On this XRE family transcriptional regulator from Bacillus, the binder covers a patch formed by a helix near the N-terminus and a helix and loop near the C-terminus. Leucine, isoleucine and valine side chains lie there among asparagines and charged residues. The binder is a nanobody, with three binding loops called CDR1, CDR2 and CDR3. Every structure and outcome here is computed from models of the complex, and none is measured.

Target: MMVLDTEKVKILRTNLGYSQSYVAEKIGYRNKSIYCNLELGNRQPSITKLVKLAKFLNVTTEEILKESV

Starting nanobody: QVQLQQSGGGLVQAGGSLRLSCAASGRTSGIVNMGWFRQAPGKEREFVGGIGWSTDGTTYADSVRGRFTISRDDAKATVYLQMNSLKPEDTAVYYCATLIITRSGGRLIGYNIWGQGTQVTVSS

Predicted complex (target, then binder):
């Protein structure tokens, strides 16, 4: 089962100098708390949001997914 | 290890254009993406724009969107920053960078490899 690689997403976002609020806005979340829970691993993105996140971070979706045990 | 060699830059009048180049050499496997950052006198280094290594997707800072364009020549392992409609506030040292992500002690660590920097000065 594939889940969001939250460690890698955080590295990619912070390397760009972007806040969680800014990323949430750019990929279409209503508020930053939804995105914050993605980075905490408390929630998984829909396929649509996963694609938008990967595009925003300039990576493929495969690059920000990992296998779950 | 990857090495980044920058070229281009210089003095230009407001409204003008410049193109910066960043050529990657050495070990290029494992590059996640490449980007451009800039640092004006007395300010912190800020992200300008980036491009994926395995995709053509680009992202730009709001301050440069619509004026700057990033492209990649895969045969030359070179990334370009085309800067149009330049403003005096674009004056800065521009750095290209590539992001390296590695695992150390069960934790992911990210860091940049930086180019040497190129001065861009926009006179009014």
């Amino acid at each position: 089962m594939m889940v969001l690689d939250t460690e890698k997403v955080k590295i990619l976002r912070t390397n760009l100098g972007y806040s969680q609020s800014y990323v949430a806005e750019k990929i279409g979340y209503r508020n930053k708390s939804i995105y914050c829970n993605l980075e905490l691993g408390n929630r998984q993105p829909s396929i649509t949001k996963l694609v938008k996140l990967a595009k925003f971070l300039n990576v493929t979706t495969e690059e920000i997914l990992k296998e779950s045990v | 290890q990857v090495q980044l060699q920058q070229s281009g830059g210089g003095l230009v009048q407001a409204g003008g254009s410049l193109r910066l180049s960043c050529a990657a050499s050495g070990r290029t496997s494992g590059i996640v993406n490449m980007g451009w950052f800039r640092q004006a006198p007395g300010k912190e280094r800020e992200f300008v724009g980036g491009i994926g290594w395995s995709t053509d997707g680009t992202t730009y800072a709001d301050s440069v969107r619509g004026r700057f364009t990033i492209s990649r020549d895969d045969a030359k392992a070179t990334v370009y920053l085309q800067m149009n409609s330049l403003k005096p506030e674009d004056t800065a040292v521009y750095y290209c960078a590539t992001l390296i992500i590695t695992r150390s002690g069960g934790r992911l660590i990210g860091y940049n490899i930086w180019g040497q920097g190129t001065q861009v000065t926009v006179s009014s």

Residues are numbered sequentially along each chain, without an antibody numbering scheme. Each step mutates the best design so far, the incumbent. Mutations are always in the nanobody, and the residues they contact belong to the target.

What do Gly52→Met and Leu108→Val do? Gly52 in CDR2 grazes the target's Asn58. Leu108 in CDR3 packs against Glu7 and Lys8, and its backbone hydrogen-bonds to Glu7.

Result: Predicted affinity is about unchanged, and the starting design stays. Met52 lies against Asn58, Val59 and Thr60, while Val108 touches Glu7 and Ile11 but loses the hydrogen bond. Gains and losses may cancel.

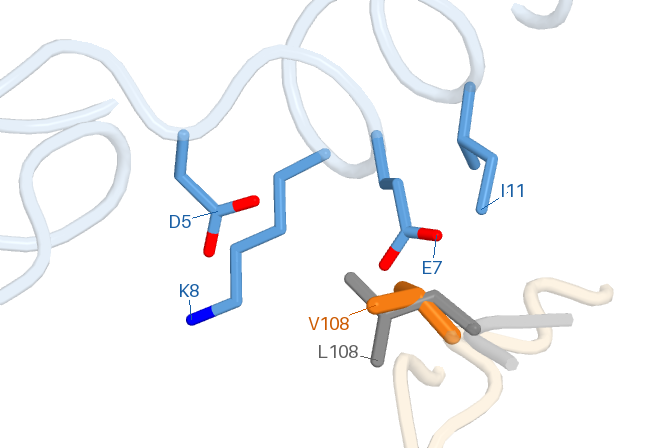
Leu108→Val beside target Asp5, Glu7, Lys8 and Ile11, with the old side chain gray, the new one orange and target residues blue. Only one of the repeated predictions is pictured each time, with dashes for its possible hydrogen bonds; some don't hold up in repeat predictions, and the text doesn't count them.

How does CDR2 respond to Gly50→Val, Ser54→Arg and Gly57→Arg? Gly50 makes a backbone hydrogen bond to the target's Asn58. Ser54 only brushes Thr60 and Glu63, and Gly57 is just within reach of Asn58.

Result: The trio is predicted to boost binding greatly and becomes the incumbent. Arg54 forms a salt bridge with Glu63. Arg57 rests on Lys55 and Asn58 and hydrogen-bonds to the backbone of Val59, while Val50 gives up its predecessor's bond. The long arginines probably reach groups that the small residues could not, though no mutation can be credited alone.

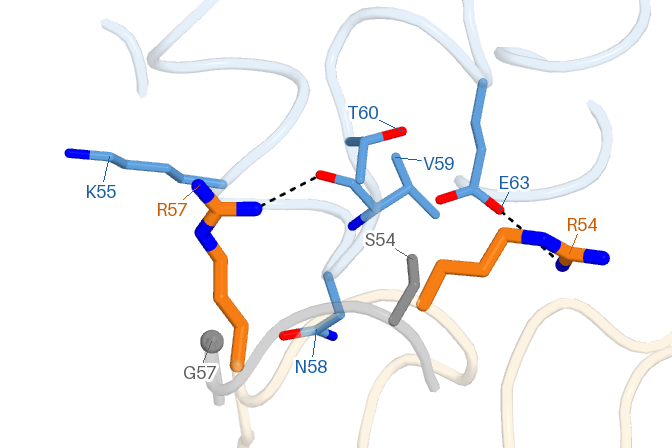
Gly57→Arg and Ser54→Arg with target Lys55, Asn58, Val59, Thr60 and Glu63.

What about Leu99→Gly with Ile101→Val? Both sit in CDR3 against the target's first helix, Leu99 on Ile11 and Asn15, and Ile101 on Lys8, Ile11 and Leu12.

Result: Predicted affinity decreases sharply, and the model cannot place the nanobody reliably. Both mutations remove carbon from a hydrophobic contact, which plausibly leaves the helix poorly covered.

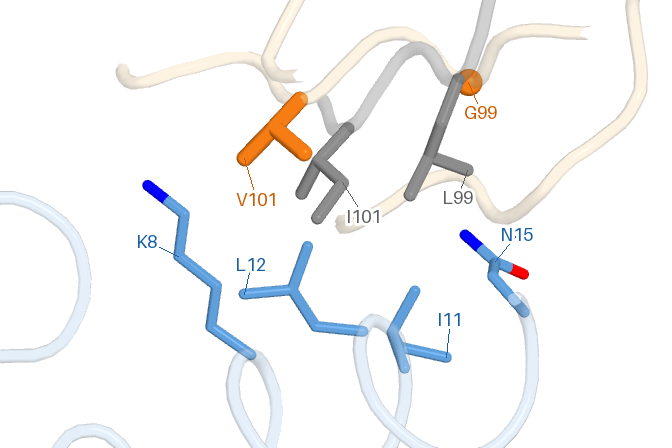
Ile101→Val and Leu99→Gly near target Lys8, Ile11, Leu12 and Asn15.

How does Ile101→Val fare alongside Thr59→Leu and Asn112→Ser? Ile101 covers the helix as before, Thr59 in CDR2 hydrogen-bonds to the target's Asn58, and Asn112 in CDR3 does so to Asn15.

Result: This variant scores far below the incumbent. Val101 no longer reaches Leu12, Leu59 touches Asn58 without bonding to it, and Ser112 hardly meets Asn15. The loss of both polar and hydrophobic contacts probably adds up.

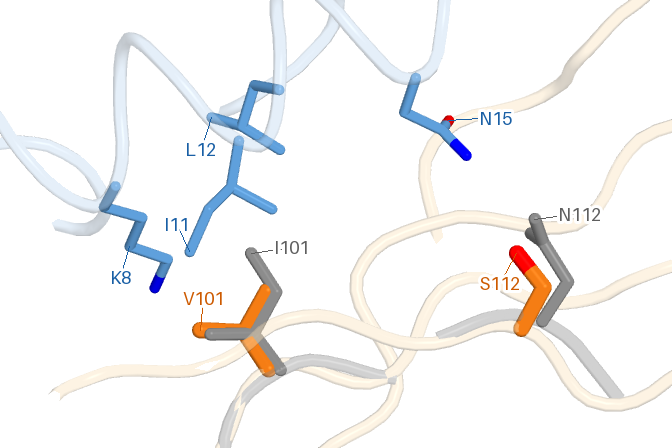
Ile101→Val and Asn112→Ser with target Lys8, Ile11, Leu12 and Asn15.

What follows from Ile101→Tyr and Gly106→Leu? Ile101 sits on the target's Lys8, Ile11 and Leu12, whereas Gly106, also in CDR3, has no consistent partner.

Result: The pair is expected to hurt badly, and no dependable binding arrangement emerges. Tyrosine may be too bulky for the site, or the loop may need glycine's flexibility.

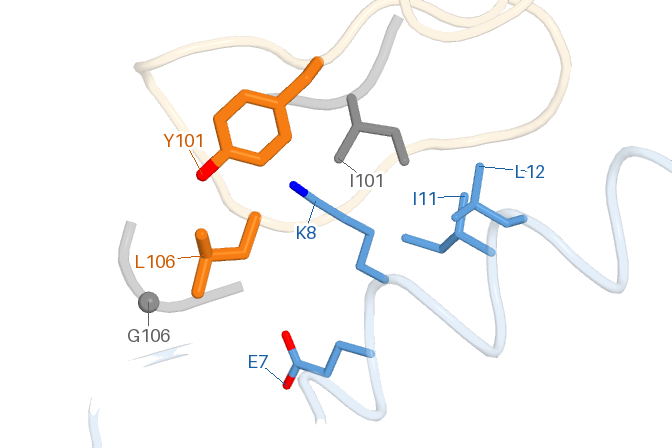
Ile101→Tyr and Gly106→Leu near target Glu7, Lys8, Ile11 and Leu12.

What happens with Asn33→Arg and Leu99→Phe? Asn33 in CDR1 only skims the target's Asn15, and Leu99 leans on Ile11 and Asn15.

Result: These mutations are expected to enhance affinity, and both join the incumbent. Arg33 hydrogen-bonds to Asn15, Asn58 and the backbones of Leu12 and Leu57, and packs against Leu12, Leu16 and Asn58. Phe99 extends its position's contacts to Leu12, while the nanobody's Arg57 loses its bond to Val59. Arginine's long stem and branched, hydrogen-donating tip seem well suited to spanning the two parts of the patch.

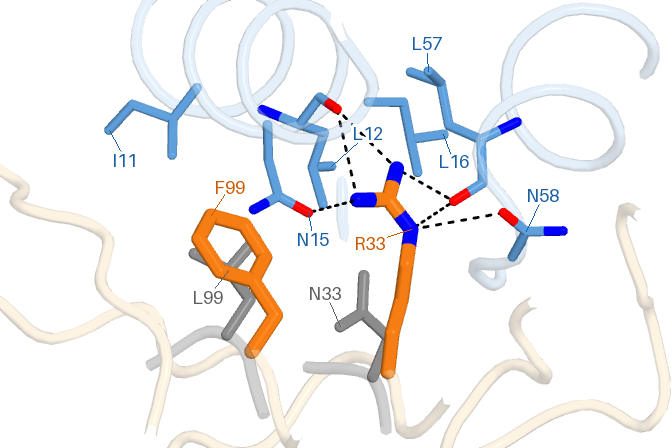
Asn33→Arg and Leu99→Phe with target Ile11, Leu12, Asn15, Leu16, Leu57 and Asn58.

What is the effect of Gly52→Ser and Arg103→Ile? Gly52 lightly touches the target's Asn58, and Arg103 in CDR3 now makes only glancing contact with Glu7.

Result: Binding is predicted to diminish steeply, with no trustworthy placement of the nanobody. Such faint contacts do not explain the loss, though loop shape or charge could be involved.

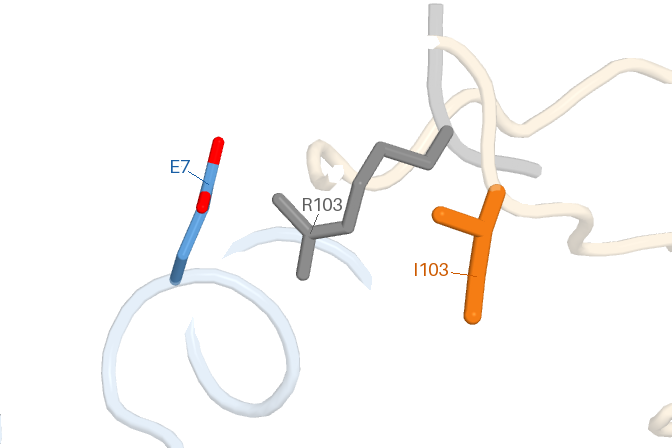
Arg103→Ile near target Glu7, with the variant overlaid on the earlier design's pose.

How do Arg33→Leu and Phe99→Leu compare? Arg33 holds its hydrogen-bond network across the patch, and Phe99 covers the target's Ile11, Leu12 and Asn15.

Result: The variant scores below the incumbent. Leu33 still packs against Leu12, Leu16 and Asn58 but makes no hydrogen bonds. Leu99 and the nanobody's Val32 both lose touch with Leu12. Hydrophobic contact alone at position 33 seems an incomplete substitute, although the smaller residue at 99 may share the blame.

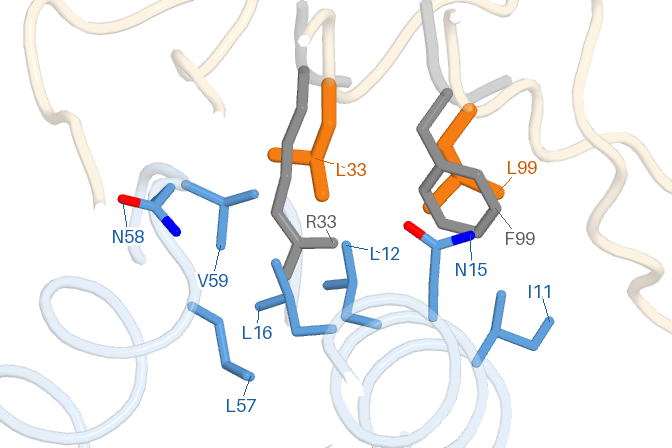
Arg33→Leu and Phe99→Leu with target Ile11, Leu12, Asn15, Leu16, Leu57 and Asn58.

What comes of Arg54→Glu with Leu108→Val? Arg54 pairs with the target's Glu63, while Leu108 lies along Glu7 and Lys8, its backbone bonded to Glu7.

Result: Predicted affinity decreases. Glu54 still touches Glu63, but the salt bridge is gone, and Val108 again shifts toward Ile11 without the backbone bond. Since Val108 was part of a neutral pair earlier, placing acid against acid is the likelier cause.

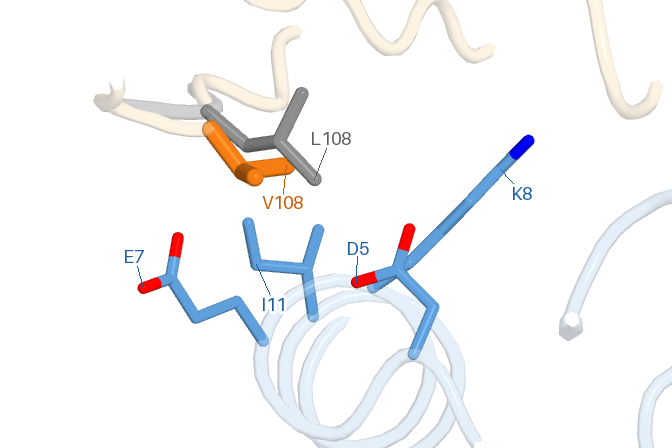
Leu108→Val beside target Asp5, Glu7, Lys8 and Ile11.

And Arg54→Lys with Leu108→Gly? These replace the same salt bridge partner of the target's Glu63 and the same leucine over Glu7 and Lys8.

Result: The combination is expected to reduce affinity substantially. Lys54 keeps the positive charge yet forms no salt bridge, and Gly108 keeps the backbone bond but loses the packing. New salt bridges from the nanobody's Arg103 to Asp5 and Glu7 do not compensate. Faring worse than the charge reversal suggests that a side chain at 108 matters.

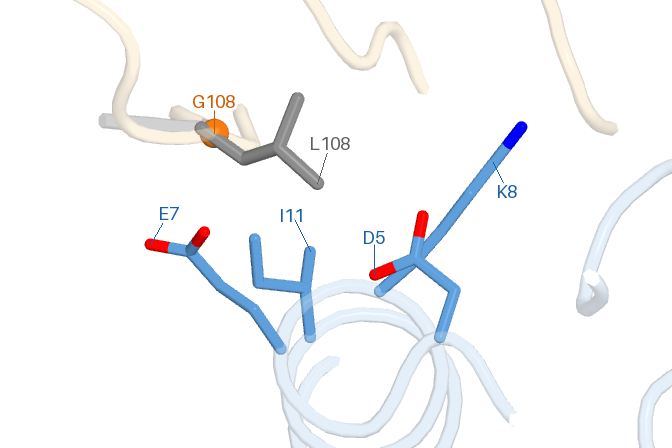
Leu108→Gly beside target Asp5, Glu7, Lys8 and Ile11.

Where do Val50→Gly and Phe99→Leu lead? Val50 has only light contact with the target's Leu16 and Asn58, and Phe99 rests on Ile11, Leu12 and Asn15.

Result: Restoring these starting residues is expected to hurt. Gly50 just grazes Asn58, and Leu99 keeps the same partners as phenylalanine. Elsewhere, the nanobody's Val32 and Arg33 lose their packing on Leu12, even as CDR2 regains hydrogen bonds to the target's backbone. The larger residues may help to seat their neighbors.

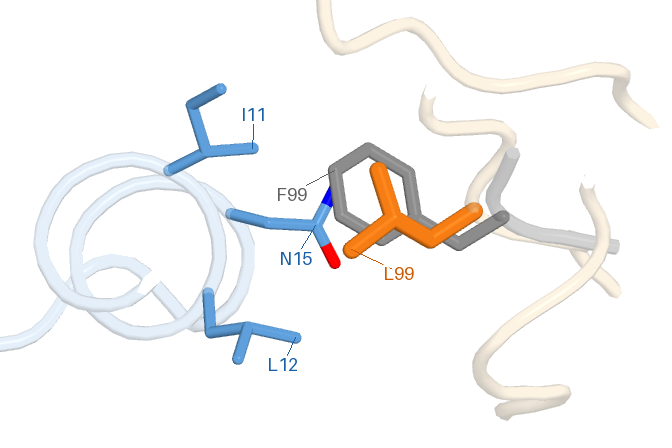
Phe99→Leu with target Ile11, Leu12 and Asn15.

What do Gly52→Ser, Arg57→Tyr and Asn112→Phe bring? Gly52 and Asn112 sit at the fringe of the target's Asn58 and Asn15, respectively. Arg57 packs against Lys55 despite their like charges.

Result: The variant scores far below the incumbent. Ser52 and the backbone of Tyr57 both hydrogen-bond to Asn58, Tyr57 still rests on Lys55, and Phe112 scarcely touches Asn15. Meanwhile, the nanobody's Arg33 and Thr55 lose their bonds to Asn58, so the new contacts may displace more useful ones.

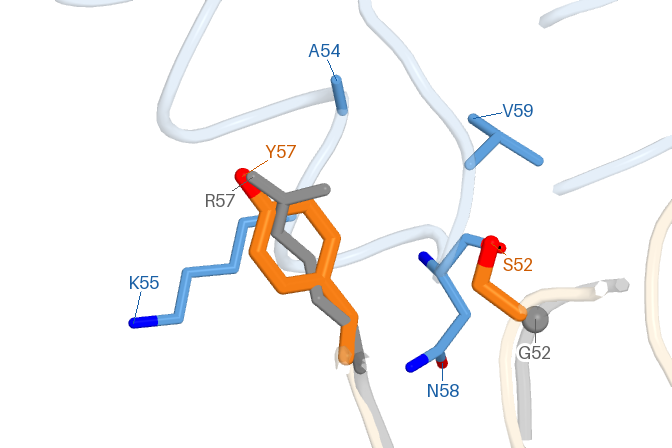
Arg57→Tyr and Gly52→Ser with target Ala54, Lys55, Asn58 and Val59.

How are Gly52→Asp and Leu108→Arg received? Gly52 borders the target's Asn58, and Leu108 covers Glu7 and Lys8.

Result: Predicted affinity decreases greatly, and the modelled complex is unreliable. Arg108 could clash in charge with Lys8. Position 52 accepted methionine in the starting design, so aspartate's charge is a likelier problem than its size.

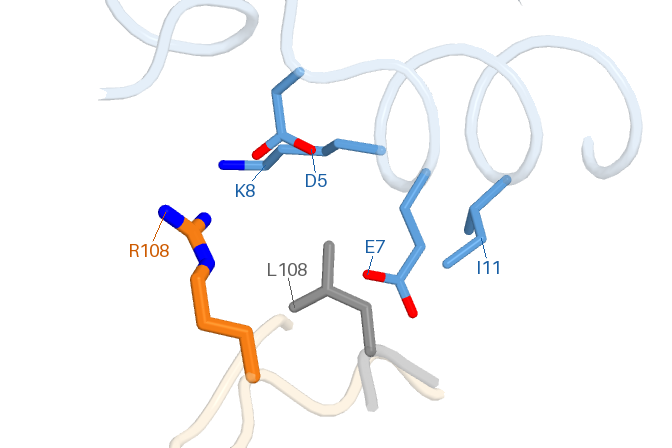
Leu108→Arg near target Asp5, Glu7, Lys8 and Ile11, superimposed on the earlier design's pose.

What about Thr55→Ser, Phe99→Trp and Ile101→Val? Thr55 in CDR2 hydrogen-bonds to the backbone of the target's Asn58 and packs against Val59 and Thr60. Phe99 and Ile101 share Ile11 and Leu12.

Result: Together they are predicted to diminish binding severely, leaving the nanobody's position uncertain. Serine and valine each drop a methyl group, and tryptophan may overfill its site, but these effects cannot be separated.

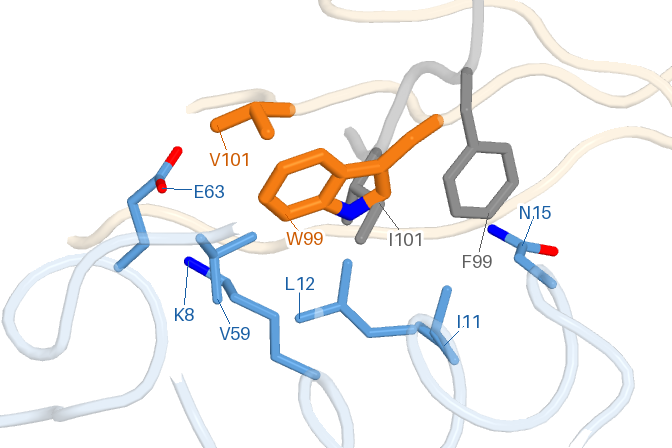
Phe99→Trp and Ile101→Val with target Lys8, Ile11, Leu12, Asn15, Val59 and Glu63.

What happens under Arg54→Lys, Ile101→Thr and Leu108→Arg? Arg54 engages the target's Glu63, while Ile101 and Leu108 cover the helix from Glu7 to Leu12.

Result: A large loss of affinity is expected, and the model settles on no convincing complex. Polar side chains probably suit the hydrophobic stretch poorly, and lysine has already missed the salt bridge once.

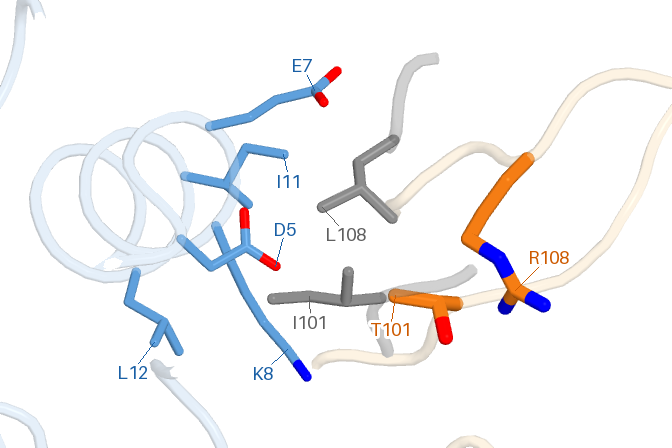
Leu108→Arg and Ile101→Thr near target Asp5, Glu7, Lys8, Ile11 and Leu12, overlaid on the earlier design's pose.

How do Arg33→Lys, Phe99→Tyr and Leu108→Ile perform? Arg33 links the target's first helix to Leu57 and Asn58, Phe99 covers Ile11, Leu12 and Asn15, and Leu108 meets Glu7 and Lys8.

Result: Though chemically conservative, the set scores far below the incumbent and yields no reliable docking. Lysine may be unable to reproduce arginine's spread of hydrogen bonds, and the added hydroxyl at 99 or altered branching at 108 could also interfere.

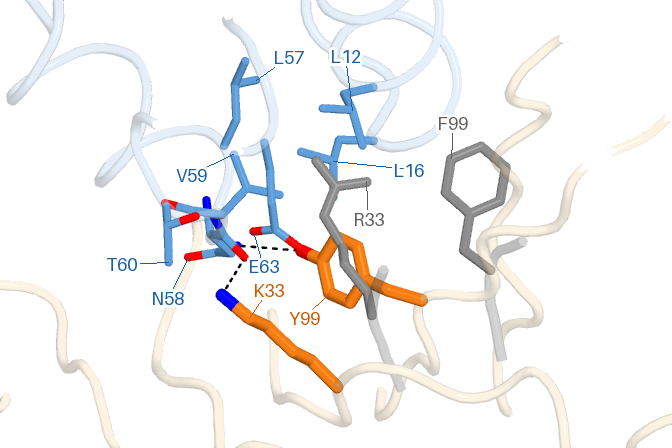
Arg33→Lys and Phe99→Tyr with target Leu12, Leu16, Leu57, Asn58, Val59, Thr60 and Glu63.

What do Arg33→Gln and Val50→Gly do? Arg33 bonds to the target's Leu12, Asn15, Leu57 and Asn58, while Val50 brushes Leu16 and Asn58.

Result: Predicted affinity decreases sharply. Gln33 retains only the bond to the Leu57 backbone, Gly50 barely reaches Asn58, and the nanobody's Thr55 loses its bond to Asn58. Glutamine is probably too short to span the site, although Gly50 may contribute.

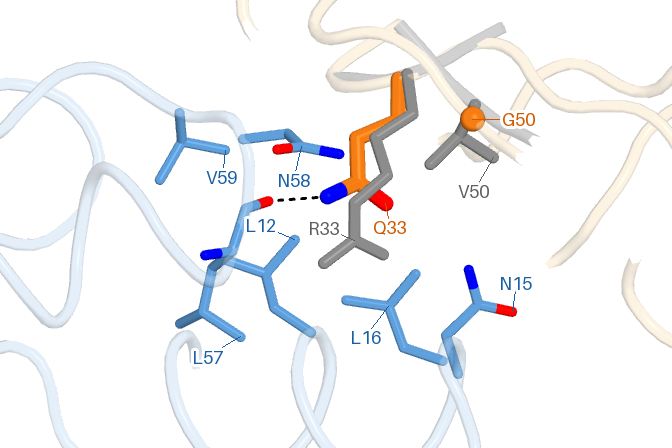
Arg33→Gln and Val50→Gly with target Leu12, Asn15, Leu16, Leu57, Asn58 and Val59.

The best design overall comes from the sixth step and carries Asn33→Arg, Gly50→Val, Ser54→Arg, Gly57→Arg and Leu99→Phe. It scores far above the start, and its interface is predicted with confidence.

Final nanobody: QVQLQQSGGGLVQAGGSLRLSCAASGRTSGIVRMGWFRQAPGKEREFVGVIGWRTDRTTYADSVRGRFTISRDDAKATVYLQMNSLKPEDTAVYYCATFIITRSGGRLIGYNIWGQGTQVTVSS

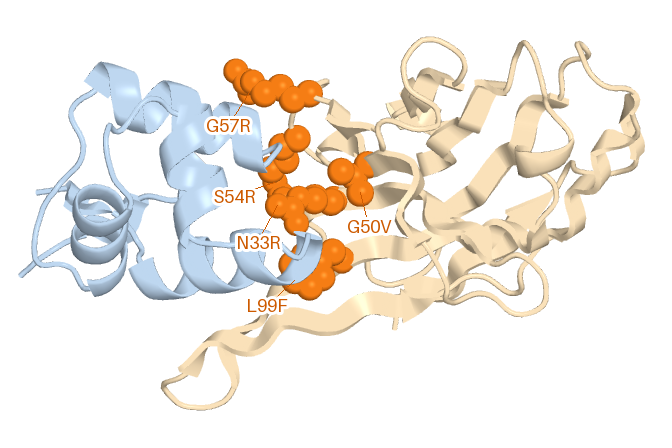
The whole final complex, with the target pale blue, the nanobody pale orange and side chains that differ from the start as orange spheres.

The predictions favor a binder that covers the target's first helix with fitted hydrophobic side chains: phenylalanine at 99 and isoleucine at 101 over Ile11 and Leu12, and leucine at 108 over Glu7 and Lys8. They favor arginine at 33 to hydrogen-bond across to Leu57 and Asn58, and arginine at 54 to pair with Glu63. The binder's Thr55 and Thr59 supply further bonds to Asn58, with Val50 and Arg57 retained nearby.

Because mutations came in groups, the warnings are less certain for any single position. The models disfavor variants that replace Ile101, shrink or enlarge Phe99, strip or charge the side chain at 108, or put serine or aspartate at 52. They also argue against treating lysine as a stand-in for arginine at 33 or 54, and against adding contacts around the target's Asn58 at the cost of those already there.